# Fitting a nanobody to an aromatic surface of ClpS

The target was ClpS, the adapter protein of the ATP-dependent Clp protease.

Target sequence: MEHMHPDGETEVMDRPPKRKKKIPESPRKFKVIYHNDDFTPMEFVAWSLQVYFSKSEPDANSIMLEVHKQGKAIVGVYDHQIAESKIYDVTESAREYDFPLRVTGEPE

Starting nanobody (VHH) sequence: EVQLLESGGGLVQPGGSLRLSCAASGRIGDIMNMGWFRQAPGKGREFVATIVWSSGKTYYGDSVKGRFTISRDNSKNTAYLQMNSLRAEDTAVYYCAALIGRFRSGGRRDVYAYWGQGTQVTVSS

The predicted pose of the binder on its target:
């Protein structure tokens, strides 16, 4: 009983069903998004954009202000693995200083 | 008041090496990161390398990864950038940068960025 039936799944509540091909078939691009909070200093946000996302100083400042004023901002669009790596690195950096900065990835 | 004292620039042939130093002095709070950015003629300032002061974890720009190594000496408040396998495209003014935290009452931390004056690195045959 340990091995399931040919149809695989009883699955069923945790089954990744086959997906219809309406989703992009090539490597997906992911939007990386910074979210505003009341505790992460704006100077750290701007710094982190330059360090982890290769933003110029003017662009980093512009994105930081958008995060502050609009509650979030798209930082850039990257391949899935690159986005995950950058999100991990910036999040680890923020947590070193007890900043709750939230950075997420969404499929484009 | 924090000052960043930079040294180690110069002229070097392709394939050569240089070591940059950046020493923080003055009213130093909590050094969070130290590192380098660079600016080539006609280009914007580009991230090169940084080191997280507490953990020693390092991050590099894609164009220098594998060739440059950043390190620190906590007792001297100094970071070092070892630049190996230098190429003509590494020619730039290199700016030391530091992110400094200052604790305030209530447990909050203000954060300030400080920049050095820059040192020229020229890679030319």

Residues are numbered sequentially along each chain, without an antibody numbering scheme. All structures and binding effects here were computed, and none is an experimental finding.

The site on ClpS was largely helical. It offered nonpolar surface at Pro41, Phe44, Trp47, Val51, Tyr97 and Phe99, along with acidic side chains such as Glu43 and Glu96. The nanobody met it with all three complementarity-determining regions (CDRs) and part of its framework. Each mutant was made from, and compared with, the working design, meaning the best design up to that point.

## CDR1 beside the target's Tyr97

The mutation N33A replaced a CDR1 asparagine that lay against the target's Trp47 and hydrogen-bonded to its Tyr97. Adding it was predicted to make binding tighter, and this mutant became the working design. Alanine kept the Trp47 contact without the hydrogen bond, while the binder's Val52 lost contact with the target's Glu96. A small nonpolar group probably suited this spot better, since a buried amide does not always repay the cost of shedding its water.

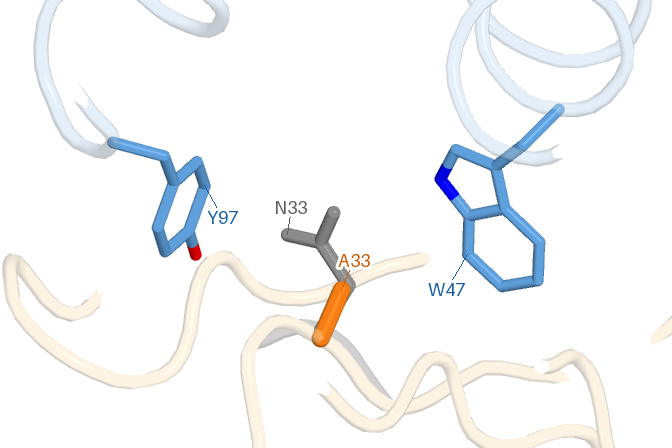
N33A, with the old side chain in gray, the new one in orange, and the target's Trp47 and Tyr97 in blue. Here and below, any dashes link polar atoms that lie close in one sampled model; the text follows the consensus of the predictions, so the two can differ.

M32N changed the neighboring methionine, which rested on the target's Phe44, Tyr97 and Phe99 and made a backbone hydrogen bond to Tyr97. For this mutant, the predicted affinity declined sharply, and Met32 stayed. Asparagine preserved both interactions with Tyr97 but reached neither phenylalanine. It was probably too short and polar to cover the aromatic cluster.

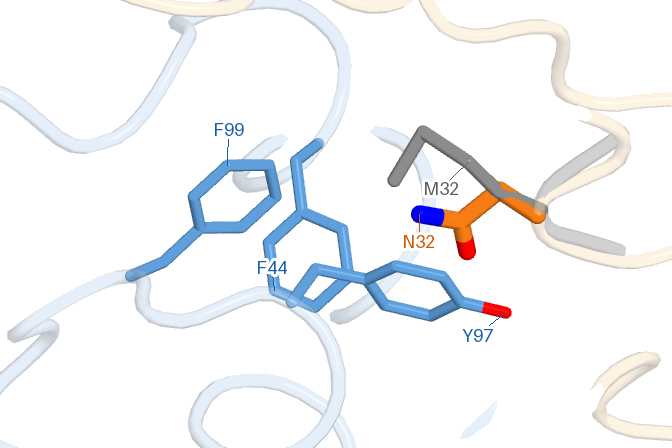
M32N beside the target's Phe44, Tyr97 and Phe99.

## Around the target's Pro41 and Glu96

V111Y altered a CDR3 valine that touched the target's Pro41, Glu43 and Phe99. In the calculation, it appeared to compromise binding severely and was set aside. Tyrosine retained Pro41 and Phe99 but lost Glu43. Elsewhere, the binder's Phe37 left the target's Trp47, and the binder's Val52 met the target's Tyr97. These shifts suggested that the large ring fitted only by disturbing the rest of the interface.

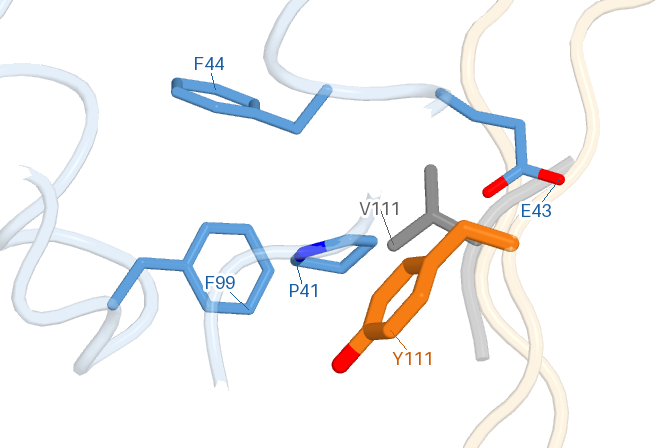
V111Y among the target's Pro41, Glu43, Phe44 and Phe99.

V111M exchanged the same valine, with the same contacts, for a flexible side chain. With it present, the binder's hold was expected to loosen, so valine remained. Methionine touched the target's Pro41, Phe44 and Phe99, but hydrogen bonds were lost from the binder's Ser54 to the target's Glu96 and from the binder's Arg108 to the target's Asp38 backbone. Both larger residues had fared worse, implying limited room at position 111.

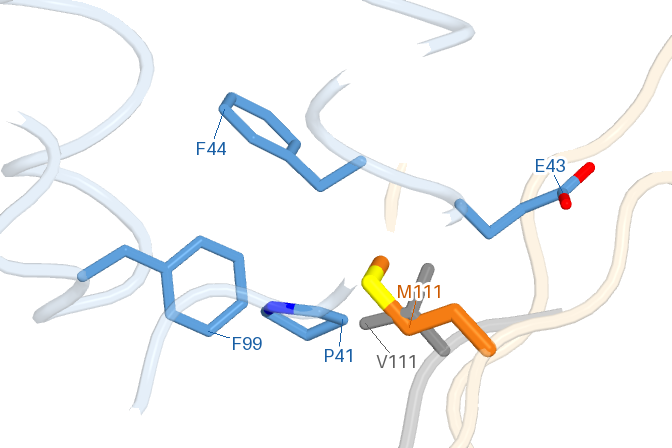
V111M among the target's Pro41, Glu43, Phe44 and Phe99.

S55G removed a CDR2 side chain that hydrogen-bonded to the target's Glu96. The model estimated that this diminished binding, and serine was retained. Glycine made no lasting contact with ClpS. The likely cost was the loss of a hydroxyl partner for the carboxylate, perhaps compounded by a more flexible loop.

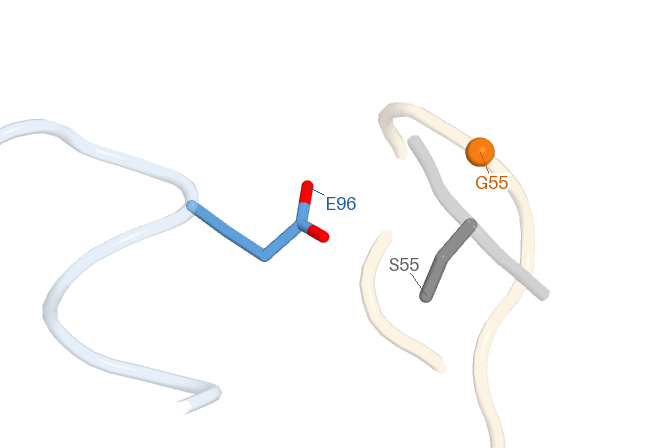
S55G next to the target's Glu96.

## The aromatic residues of the site

M32Y returned to the methionine that lay across the target's Phe44, Tyr97 and Phe99. Introducing it was predicted to make binding weaker, and the working design was unchanged. Tyrosine kept the backbone hydrogen bond and the contacts with Tyr97 and Phe99, but missed Phe44. The penalty was smaller than for asparagine, plausibly because a ring supplied nonpolar surface, although it could not bend to fit as methionine could.

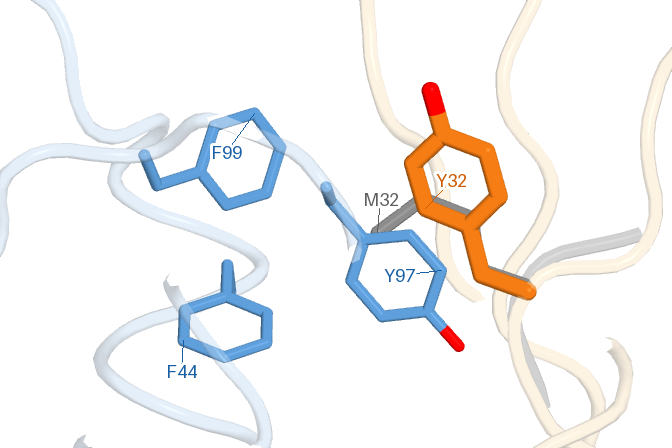
M32Y with the target's Phe44, Tyr97 and Phe99.

A97F replaced a CDR3 alanine that sat against the target's Trp47. For this mutant, the computed affinity declined, so alanine stayed. Phenylalanine also touched Trp47, but the binder's Phe37 no longer did. A salt bridge appeared between the binder's Arg45 and the target's Glu57. The added ring may have crowded out a framework contact worth more than that charge pair.

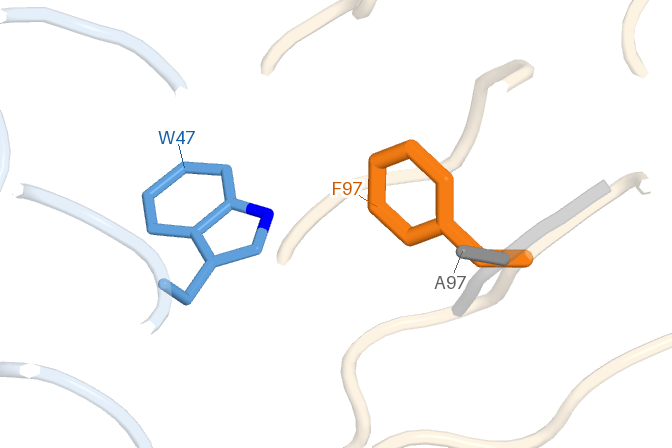
A97F beside the target's Trp47.

The next mutant combined M32T and R109I. The binder's Met32 had contacted the target's Phe44, Tyr97 and Phe99, and Arg109 of CDR3 had also leaned on Phe99. According to the prediction, the pair greatly compromised binding, and neither was kept. The mutant could not be placed reliably on ClpS, so no new contacts could be assigned. Shortening residue 32 was a plausible cause, given M32N, but the two effects could not be separated.

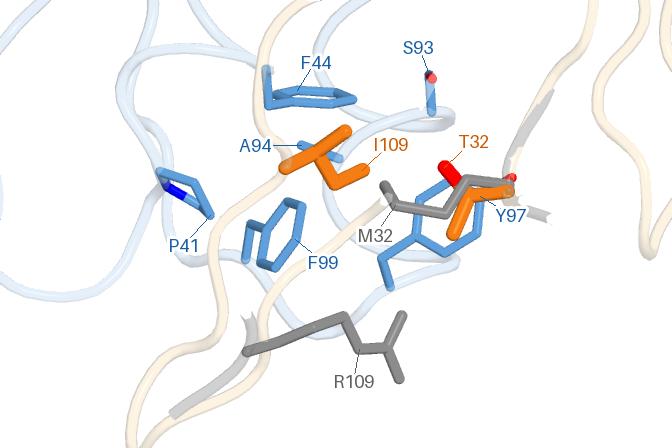
M32T and R109I laid onto the earlier design's pose, with target residues including Phe44, Tyr97 and Phe99.

R109H changed only the arginine that rested on the target's Phe99. With histidine in place, the modelled hold on the target loosened, and Arg109 was retained. Histidine gave up Phe99 and merely grazed the target's Pro41. Arginine's length probably mattered, since its chain and flat guanidinium group can both lie against an aromatic ring.

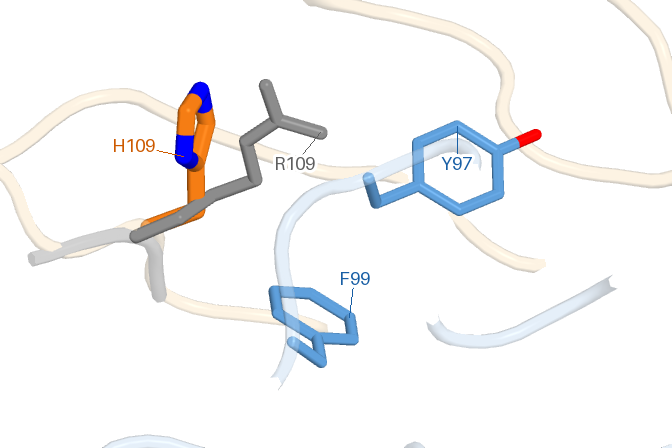
R109H with the target's Tyr97 and Phe99.

L99V shortened a CDR3 leucine that touched the target's Phe44 and Trp47. The model estimated a large loss of binding, and leucine stayed. Valine contacted only Trp47. Both residues are hydrophobic, so the difference probably lay in reach and shape, valine being shorter and branched nearer the backbone.

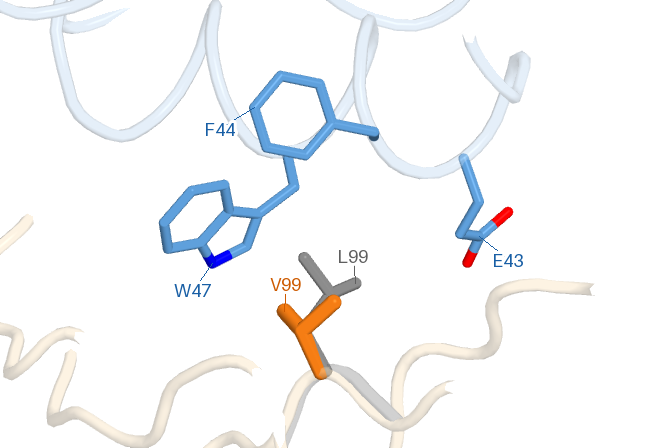
L99V with the target's Glu43, Phe44 and Trp47.

A33L revisited the alanine introduced earlier against the target's Trp47. Adding it was predicted to make binding much weaker, so Ala33 remained. Leucine reached the target's Phe44 as well as Trp47. The binder's Arg45 paired with the target's Glu57 and the binder's Val52 met the target's Tyr97, whereas the binder's Val111 lost the target's Phe99. Alanine had now outperformed both a polar and a nonpolar larger residue, suggesting that small size mattered more here than added contacts.

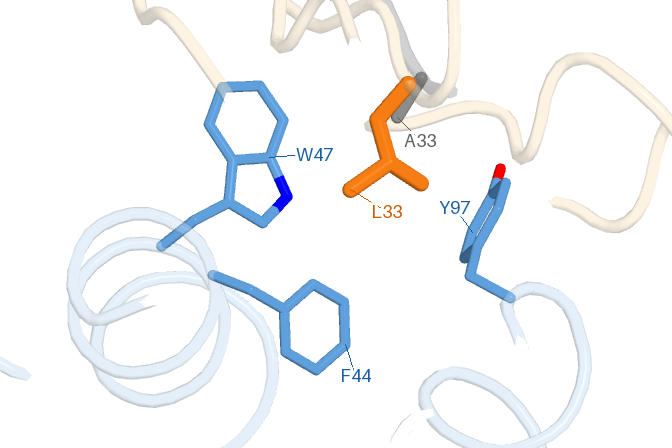
A33L among the target's Phe44, Trp47 and Tyr97.

L99N put an amide in place of the leucine that contacted the target's Phe44 and Trp47. For this mutant, the predicted affinity fell steeply, and the mutation was dropped. No dependable bound arrangement emerged from which to read contacts. Asparagine roughly resembles leucine in shape, so position 99 seemed to need nonpolar character as well as reach.

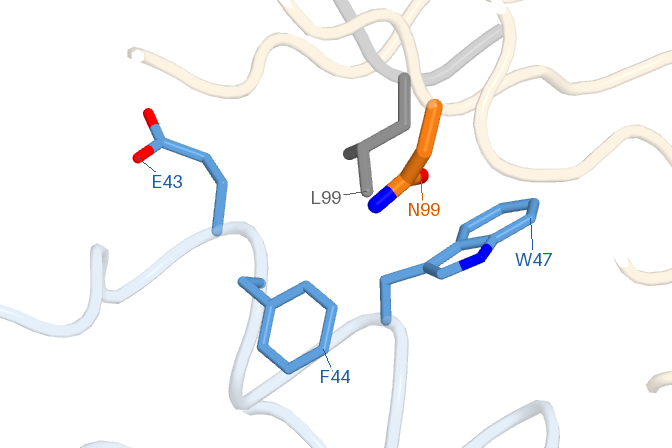
L99N with the target's Glu43, Phe44 and Trp47.

## CDR2 along the target's Glu96 helix

V52N altered a CDR2 valine that only brushed the target's Tyr52, Glu96 and Tyr97. In the calculation, it appeared to boost binding, and it joined N33A in the working design. Asparagine hydrogen-bonded to Glu96 and Tyr97 and lay against the latter. The binder's Lys57 gained a salt bridge to Glu96, and its Tyr59 reached the target's Val51. Meanwhile, the binder's Ser54 and Ser55 lost their bonds to Glu96, and its Ala33 lost the target's Trp47. An amide probably made better use of these polar neighbors than a loosely fitted valine had.

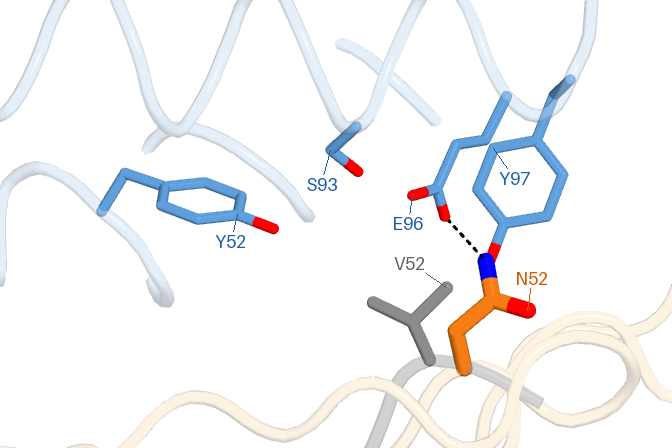
V52N among the target's Tyr52, Ser93, Glu96 and Tyr97.

## CDR3 along the target's Glu43 helix

Y112N replaced a CDR3 tyrosine that made only glancing contact with the target's Glu43. With it present, the binder's hold was expected to stay about the same, and it was not carried forward. Asparagine was similarly peripheral. The binder's Leu99 gained contact with the target's Phe44, while the binder's Asn52 stopped resting on the target's Tyr97. The side chain at position 112 apparently contributed little.

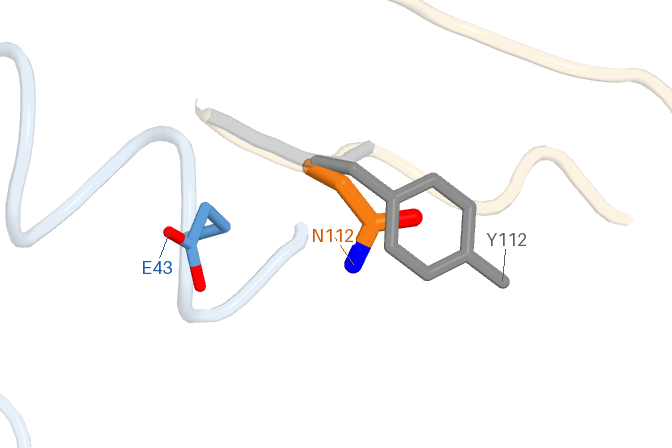
Y112N near the target's Glu43.

L99V was then tried in the working design containing Asn52, where the leucine touched the target's Trp47. The model again estimated greatly diminished binding, and leucine was kept. Valine still touched Trp47, so the local contacts did not explain the loss. Farther away, the binder's Asn52 let go of the target's Tyr97 and the binder's Lys57 lost its salt bridge, although the binder's Thr50 and Ser55 engaged the target's Val51 and Glu96, respectively. The shorter residue may have changed how the whole nanobody sat.

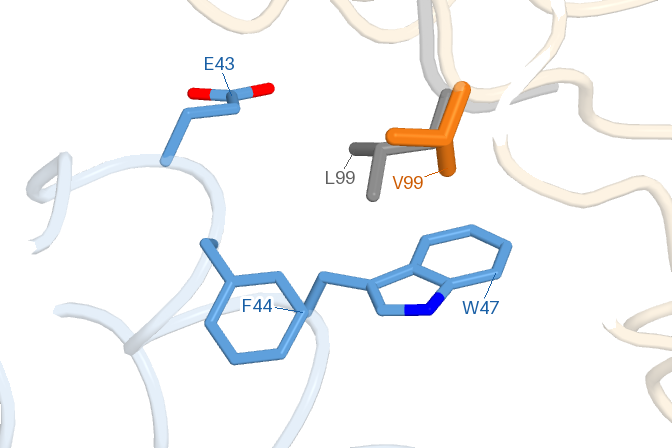
L99V in the Asn52 background, with the target's Glu43, Phe44 and Trp47.

V111A and A113T were made together in CDR3. The valine had touched the target's Pro41 and Glu43, and the alanine had touched Glu43. Adding the pair was predicted to make binding tighter, and both entered the working design. The binder's Ala111 kept Pro41, while its Thr113 hydrogen-bonded to Glu43 through both backbone and side chain and lay against the target's Glu43 and Trp47.

Elsewhere, the binder's Ala33 and Thr50 gained contact with the target's Trp47 and Val51, respectively. The binder's Asn52 bonded to the target's Ser93 but no longer rested on Tyr97, and the binder's Lys57 lost its salt bridge to the target's Glu96. Threonine's hydroxyl and methyl groups plausibly suited a spot between a carboxylate and a ring, and alanine may have eased crowding. Neither mutation was tried alone, so the gain belonged to the pair.

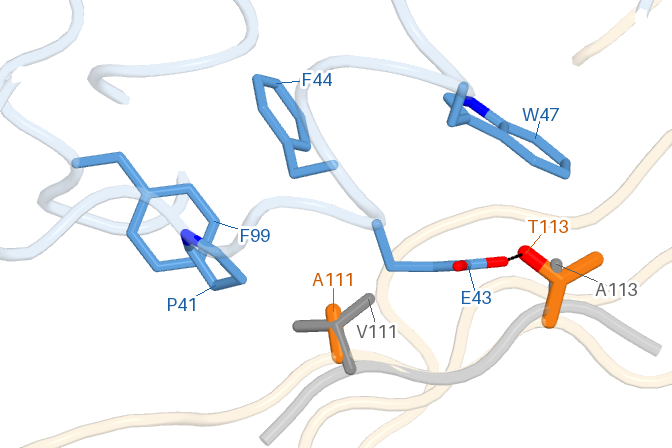
V111A and A113T with the target's Pro41, Glu43, Phe44, Trp47 and Phe99.

## The whole interface

The best design overall carried N33A, V52N, V111A and A113T, and was predicted to bind far better than the starting nanobody.

Final sequence: EVQLLESGGGLVQPGGSLRLSCAASGRIGDIMAMGWFRQAPGKGREFVATINWSSGKTYYGDSVKGRFTISRDNSKNTAYLQMNSLRAEDTAVYYCAALIGRFRSGGRRDAYTYWGQGTQVTVSS

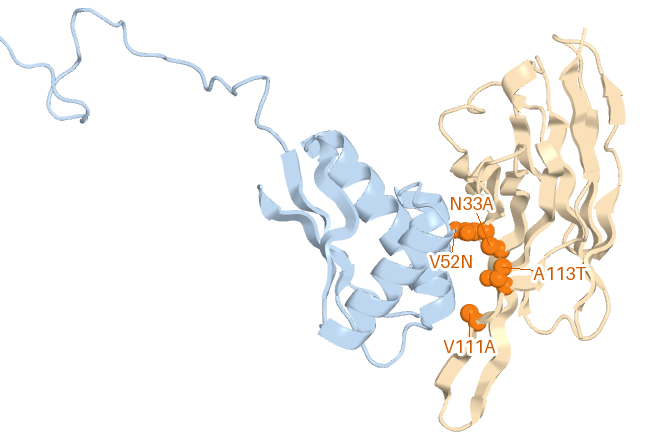
The final complex, with ClpS in pale blue, the nanobody in pale orange, and side chains that differ from the start as orange spheres.

In this confidently modelled interface, the binder's Ala33, Phe37, Ala97, Leu99 and Thr113 gathered around the target's Trp47, while the binder's Met32 and Arg109 covered the target's Tyr97 and Phe99. Against these rings, the predictions favored side chains of closely matched size: flexible methionine at binder position 32, leucine at 99, long arginine at 109, and small alanines at 33 and 97.

Near the acidic residues, the predictions favored hydrogen-bond donors. The binder's Asn52 and Ser55 served the target's Glu96, and its Thr113, accompanied by a small residue at 111, served the target's Glu43. Binder position 112 tolerated the one change tried. The predictions argued against bulk at 33, 97 and 111, shorter or polar residues at 32 and 99, a ring at 32 or 109, and loss of the hydroxyl at 55.